# Recognition of a plant HMA domain by a series of nanobody mutants

The target was a flowering-plant protein containing a heavy-metal-associated (HMA) domain. Its binding site lay mainly across its β-strands and extended into neighboring loops.

Target sequence: MSGRLCCMVLRLNIDCYGCFRKLRRTLLNMKEIETHLIEKQQCKVSVCGRLRPSDVAIKIRKKMNRRVEILEINEVEDEQTEQNQITSQ

Starting nanobody (VHH) sequence: DVQLVESGGGLVQPGGSLRLSCAASGFLEDILTLSWFRQAPGKEREFIGAILLLINTAYYADSEKGRFTISRDNSKNTLYLQMNSLRPEDTAVYYCAATSSFSYRDESKVSYWGQGTLVTVSS

Predicted starting complex, target first:
Amino acid sequence: MSGRLCCMVLRLNIDCYGCFRKLRRTLLNMKEIETHLIEKQQCKVSVCGRLRPSDVAIKIRKKMNRRVEILEINEVEDEQTEQNQITSQ
Amino acid sequence: DVQLVESGGGLVQPGGSLRLSCAASGFLEDILTLSWFRQAPGKEREFIGAILLLINTAYYADSEKGRFTISRDNSKNTLYLQMNSLRPEDTAVYYCAATSSFSYRDESKVSYWGQGTLVTVSS
């Protein structure tokens, strides 16, 4: 995944006091995650970055030792204008 | 709960400009996008544009590209819609919306709506 910005929503059990802090530390240690939002009451986490969704889900499942469900994946356009080549010089 | 309050609507002449504000308050923990929609009398509500909060980037409906600008004041939790070169067909009630999904164009995903602010463009 070379440079494409991707946002995803994950669900996992984070209902314990220490689970939120462990998840936050896990996300901060993953360089491919550029921004994140943890929705503790909804047991959801949203992440954006130059990431592969399946790899991120697997890493979080391993670190948190619990099931991780991918709820949503969105490849976000990066203000890209795919300029058609007008390179006839 | 999230509460959204739009303001800044009014009467404006064709070619004029107007800036709408949307004050967001309450528990914003689950919100991923803030957006603008509008509904002209007798028509379906249509998407104008949105900001994805995690990346602070705005996206617009193709039909509105170039005339409207969405911005946000992070310190005030306020969303803005700057509208330039207004035309009579821009007459509508403008709504602020908050969504807990990255599917920002889909109004069925909206979690919270504001009350709307009326913009009338007439000569």
């Amino acid at each position: 995944m070379s440079g494409r910005l991707c946002c995803m929503v994950l669900r996992l059990n984070i209902d314990c006091y220490g689970c939120f802090r462990k998840l936050r530390r896990t996300l901060l240690n993953m360089k491919e995650i550029e921004t994140h939002l943890i929705e503790k009451q909804q047991c959801k986490v949203s992440v954006c970055g130059r990431l592969r969704p399946s790899d991120v889900a697997i890493k979080i499942r391993k670190k948190m030792n619990r099931r991780v469900e991918i709820l949503e994946i969105n490849e976000v356009e990066d203000e890209q204008t795919e300029q058609n080549q007008i390179t006839s010089q | 709960d999230v509460q959204l309050v739009e303001s800044g609507g009014g009467l404006v002449q064709p070619g004029g400009s107007l800036r709408l504000s949307c004050a967001a308050s309450g528990f914003l923990e689950d919100i991923l996008t803030l957006s603008w929609f509008r509904q002209a009398p007798g028509k379906e509500r249509e998407f104008i544009g949105a900001i994805l909060l995690l990346i602070n980037t705005a996206y617009y409906a193709d039909s509105e590209k170039g005339r409207f600008t969405i911005s946000r004041d992070n310190s005030k939790n306020t969303l803005y819609l700057q509208m330039n070169s207004l035309r009579p067909e821009d007459t509508a009630v403008y709504y602020c919306a908050a969504t807990s999904s990255f599917s920002y164009r889909d109004e069925s995903k909206v979690s919270y709506w504001g009350q709307g602010t009326l913009v009338t463009v007439s000569s």

Residues are numbered sequentially along each chain, not by an antibody scheme. All structures and changes in binding described here were predicted by computation rather than observed experimentally. Each mutant was made from, and compared with, the best design at that point, called the working design.

## S103L

Ser103, in the binder's CDR3, only grazed target Glu72. Relative to the starting design, S103L made the nanobody a better predicted binder. Leucine packed against Glu72, probably because its longer side chain could cover the glutamate's nonpolar stem. The mutation was carried forward.

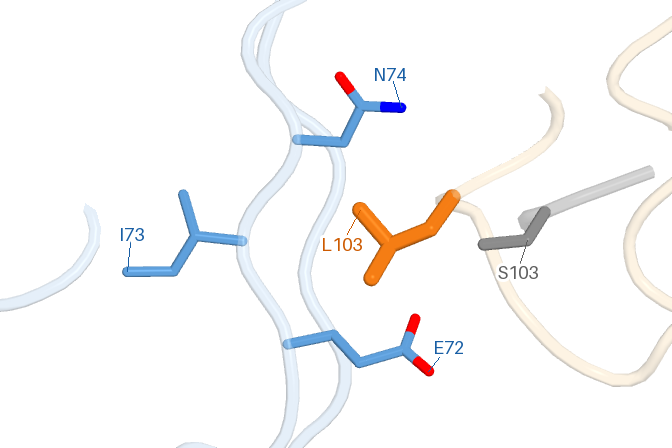
S103L, with the old side chain in gray, the new one in orange, and target Glu72, Ile73 and Asn74 in blue. In every panel, a dashed line is a polar contact in that particular model; the description keeps to bonds found in a majority of the models.

## D30S/I55R

In CDR1, Asp30 lay against the similarly charged target Glu39, while Ile55 of CDR2 touched target Leu5, Cys7 and Cys48. The computed outcome of D30S/I55R was strongly negative for binding. No reliable pose emerged. Arginine may have been ill suited to that nonpolar patch, although this mutant did not separate the two changes.

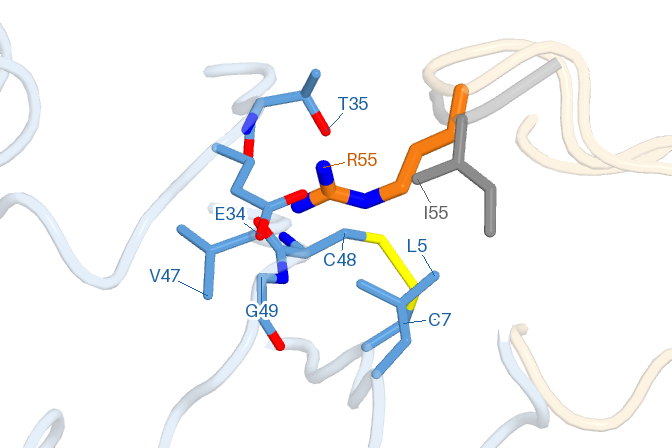
I55R laid onto the earlier design's pose, near target Leu5, Cys7 and Cys48.

## A58D

Ala58 of CDR2 made no persistent contact with the target. With A58D, the binder was predicted to hold the target much less firmly. The complex could not be modelled with confidence, and the contacts offered no explanation.

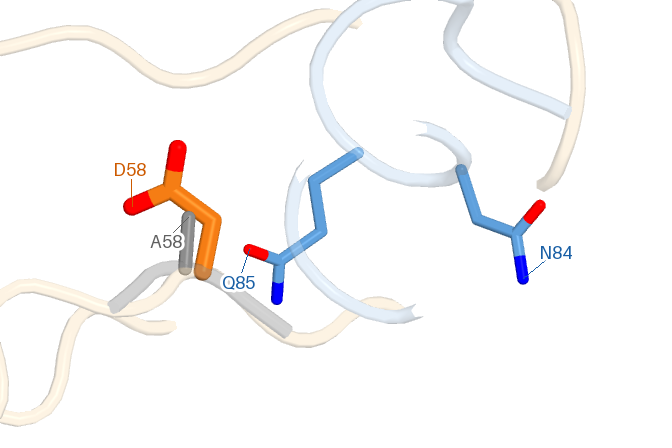
A58D with target Asn84 and Gln85.

## F102N

Phe102 of CDR3 rested on target Cys7, Met8, Val9, Ser46, Cys48 and Asn74, and made backbone hydrogen bonds to Glu72 and Asn74. Following F102N, predicted binding was sharply reduced. The binder's placement became uncertain, presumably because a small polar amide could not replace the ring's broad packing surface.

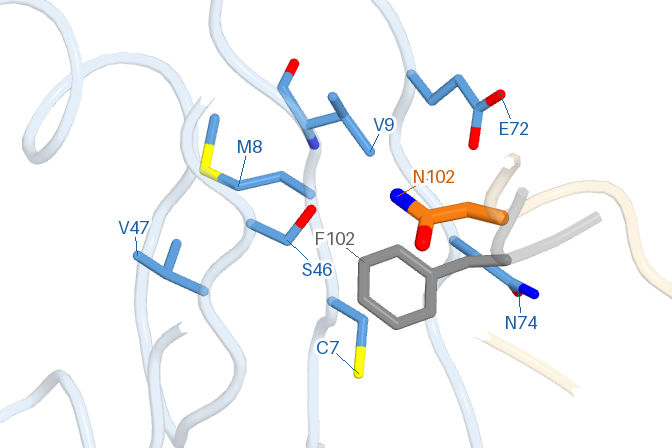
F102N superimposed on the earlier design's pose, among target Cys7, Met8, Val9 and Ser46.

## Y104T

Tyr104 of CDR3 brushed target Asn74. For this binder, Y104T greatly hindered modelled binding and left no dependable pose. So light a contact did not explain the loss, though the tyrosine may have supported the loop's shape.

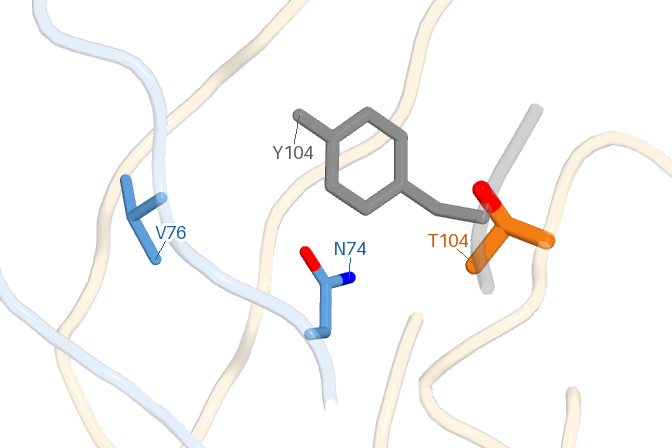
Y104T with target Asn74 and Val76.

## A58Y

A58Y placed an aromatic ring at binder position 58, where alanine had no steady partner on the target. According to the structural model, it greatly decreased binding. No trustworthy pose was obtained. Since aspartate had fared similarly, this position may have had little room for anything larger than alanine.

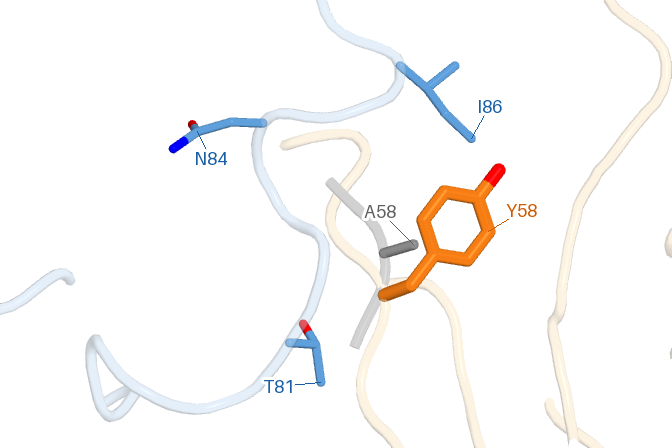
A58Y with target Thr81, Asn84 and Ile86.

## T57R

Thr57 of CDR2 had no lasting contact with the target. Relative to the working design, T57R yielded a better predicted binder. Arginine packed against target Leu5 and formed a salt bridge with target Asp78, gains that apparently outweighed its proximity to the positive charge of target Arg50. The working design now carried T57R/S103L.

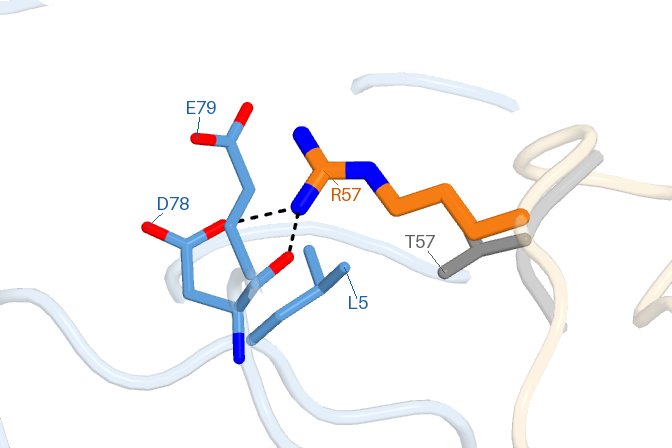
T57R with target Leu5, Asp78 and Glu79.

## F102E/L103S

Binder Phe102 covered the target patch around Cys7, Val9 and Cys48, and binder Leu103 leaned on target Glu72. Computed against the working design, F102E/L103S was strongly unfavorable for binding. The pose was unresolved. Burying a carboxylate in the ring's place was probably costly, and the pair also undid the earlier leucine mutation.

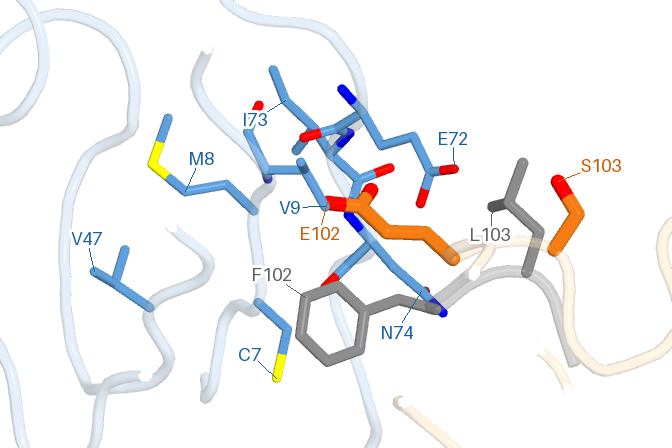
F102E/L103S laid onto the earlier design's pose, with target Cys7, Val9, Glu72 and Asn74.

## F102N alongside Arg57

F102N was next made in the binder carrying Arg57, where Phe102 still spanned target Cys7 to Val9, Ser46, Cys48 and Asn74. This mutant was expected to grip the target far less firmly. Again no reliable pose resulted, suggesting that the added salt bridge could not compensate for the missing ring.

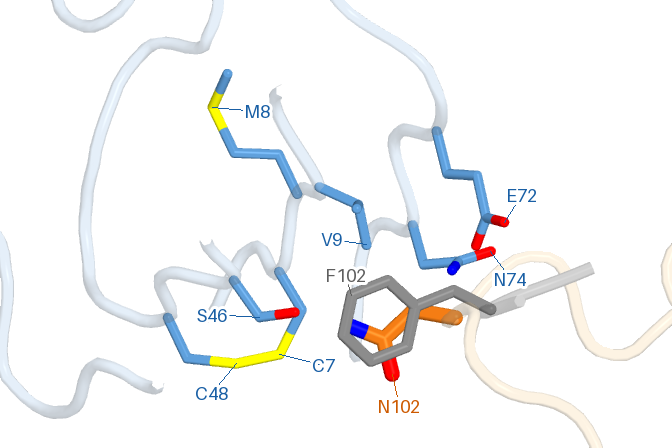
F102N with target Cys7, Met8, Val9 and Cys48.

## F102Y

F102Y added a hydroxyl to the binder ring lying on target Cys7, Val9 and their neighbors. Following this mutation, computed binding fell steeply, and the binder could not be placed with confidence. The patch may have lacked either space or a hydrogen-bond partner for the hydroxyl.

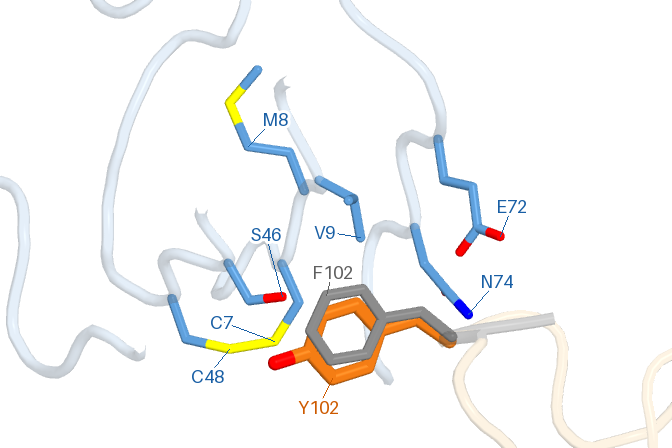
F102Y with target Cys7, Val9, Ser46 and Cys48.

## D30S/F102Y

This pair altered binder Asp30, beside target Glu39, and binder Phe102, on the target's strands. Together the mutations severely hindered predicted binding. Ser30 hydrogen-bonded to Glu39 and Tyr102 retained the phenylalanine's contacts, while binder Leu32 lost its packing against target Ser46. These contacts hardly explained so large a decline, but the result agreed with that of F102Y alone.

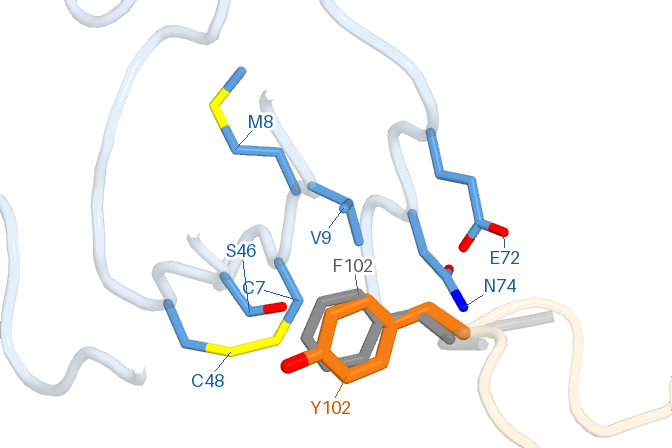
F102Y in the double mutant, with target Met8, Ser46, Glu72 and Asn74.

## R57T/L103G

Binder Arg57 touched target Leu5 and paired with target Asp78, while binder Leu103 covered target Glu72. In the model, R57T/L103G greatly decreased binding. No convincing pose remained. The loss of both side chains' contacts was a plausible cause, and glycine may also have loosened CDR3.

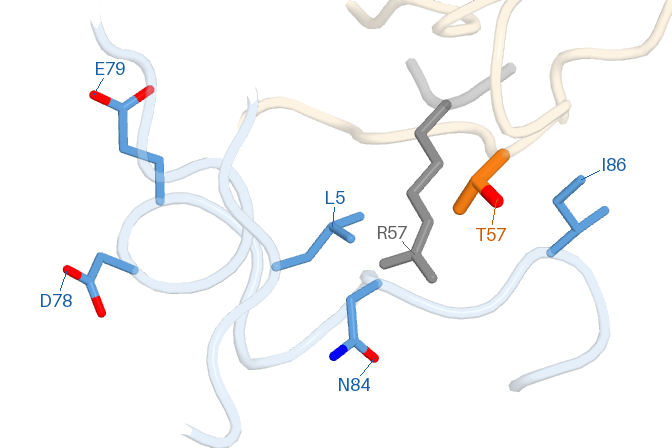
R57T with target Leu5, Asp78 and Glu79.

## F102G

F102G removed the binder side chain that packed over target Cys7, Met8, Val9 and the adjacent strands. Relative to the working design, it made the nanobody a far poorer predicted binder. The pose was uncertain. Because glycine introduced no polar side chain, the result suggested that the ring's packing mattered in itself, although added flexibility could have contributed.

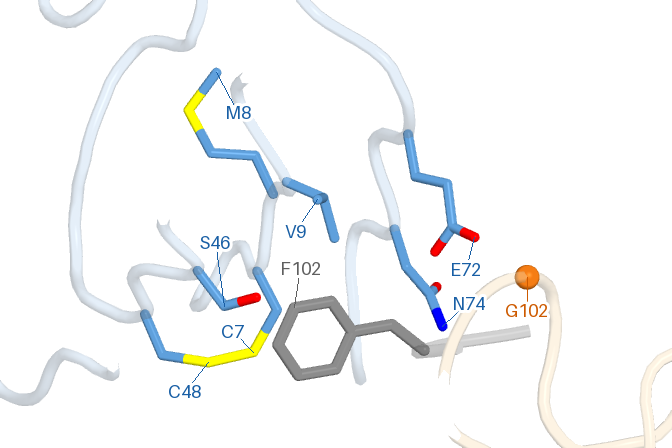
F102G superimposed on the earlier design's pose, with target Cys7, Met8, Val9 and Cys48.

## D30S/L54I

Binder Asp30 adjoined target Glu39. Leu54 of CDR2 contacted target Thr35, His36, Leu37, Ser46 and Cys48, with a backbone hydrogen bond to Thr35. The computed outcome of D30S/L54I was negative for binding.

Ser30 only skimmed Glu39, and Ile54 kept the hydrogen bond but lost His36. Binder Leu32 and Ile55 also parted from target Ser46 and Cys7, respectively. Isoleucine, which branches closer to the backbone, may have disturbed the fit, though it was not examined alone.

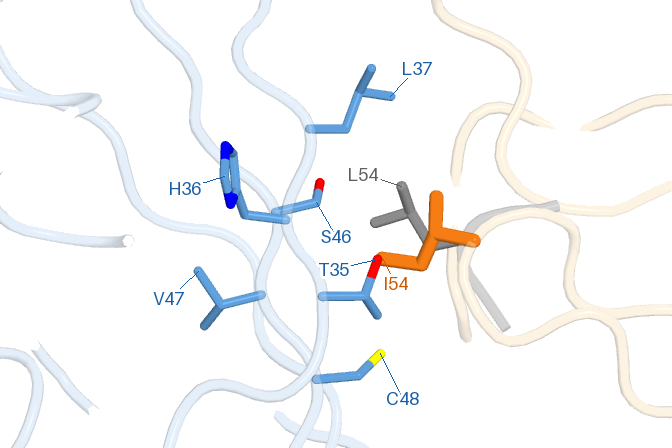
L54I with target Thr35, His36, Leu37 and Ser46.

## S111N

Ser111 of CDR3 had no consistent contact with the target. With S111N, the binder was predicted to hold the target about as firmly as before. Asparagine likewise found no partner, which probably explained the indifference. The working design was unchanged.

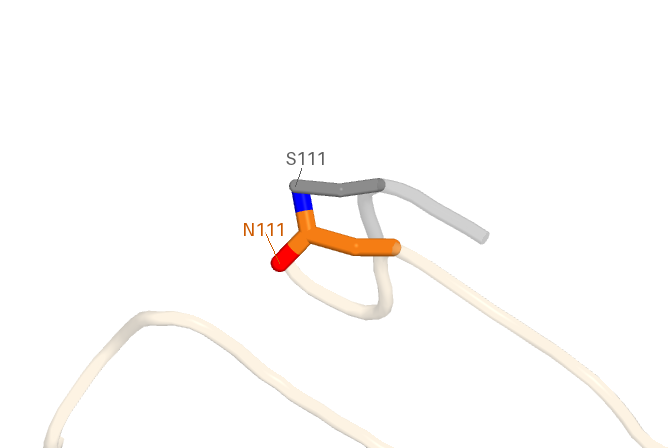
S111N, with no target residue close enough to be drawn.

## L54M

Binder Leu54 lay against target Thr35 to Leu37, Ser46 and Cys48. Following L54M, modelled binding was essentially unaltered. Methionine kept that packing and reached target Val47, but the backbone hydrogen bond to Thr35 disappeared, as did the contact of binder Leu32 with target Ser46. Gains and losses seemed to cancel, and leucine was retained.

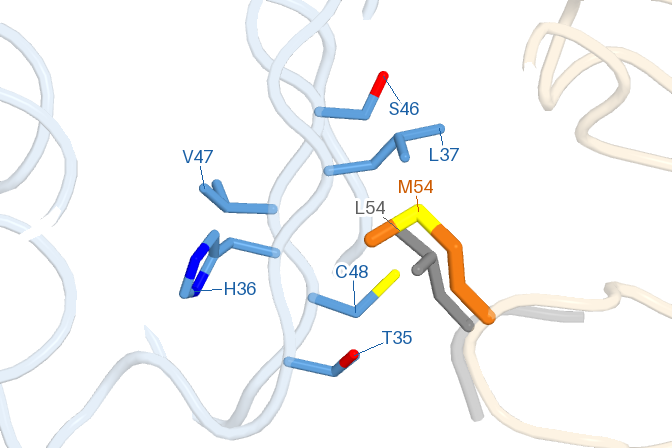
L54M with target Thr35, His36, Val47 and Cys48.

## D30S/S111N

Binder Asp30 pressed close to the negative charge of target Glu39, whereas binder Ser111 had no steady contact. For this binder, D30S/S111N helped predicted binding, and both mutations were kept.

Ser30 touched Glu39 only lightly, and Asn111 remained unengaged. Since S111N alone had been neutral, the likely source of the gain was relief of charge repulsion by D30S. In earlier mutants containing D30S, the accompanying mutation had presumably outweighed this benefit.

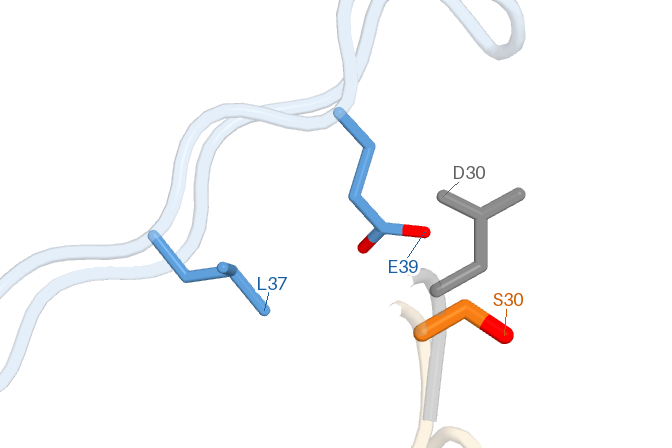
D30S with target Leu37 and Glu39.

## The final design and the target's preferences

The best design of the series carried D30S/T57R/S103L/S111N. Its predicted binding was far better than that of the starting nanobody, and its interface was modelled with moderate confidence.

Final sequence: DVQLVESGGGLVQPGGSLRLSCAASGFLESILTLSWFRQAPGKEREFIGAILLLINRAYYADSEKGRFTISRDNSKNTLYLQMNSLRPEDTAVYYCAATSSFLYRDESKVNYWGQGTLVTVSS

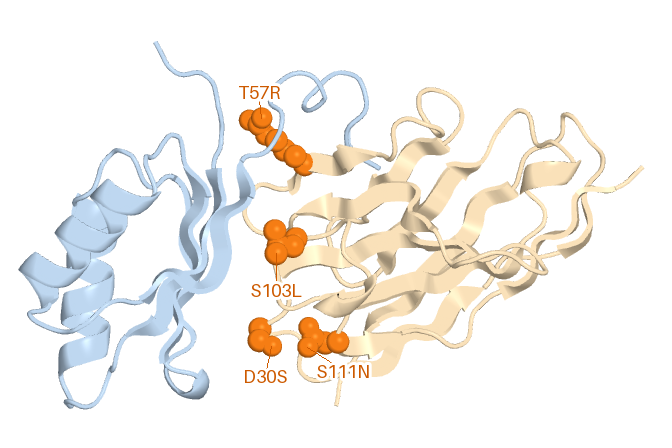
The whole final complex, with the target in pale blue, the binder in pale orange, and side chains that differ from the start as orange spheres.

The predictions favored a binder that laid nonpolar side chains from CDR2 and CDR3 across the target's strands. Binder position 102 called for phenylalanine over target Cys7, Met8, Val9 and Cys48, since every replacement examined, even tyrosine, fared far worse. Leucine was preferred to serine at binder position 103, against target Glu72 and Asn74. Binder position 54 accepted leucine or methionine, while the evidence against isoleucine there, and against arginine at position 55, came only from double mutants.

Around this core, the predictions favored complementing the target's acidic residues, with arginine at binder position 57 to reach target Asp78 and neutral serine rather than aspartate at position 30 beside target Glu39. They disfavored enlarging binder Ala58 or replacing binder Tyr104 with threonine, so residues with little direct contact could not be assumed free to change.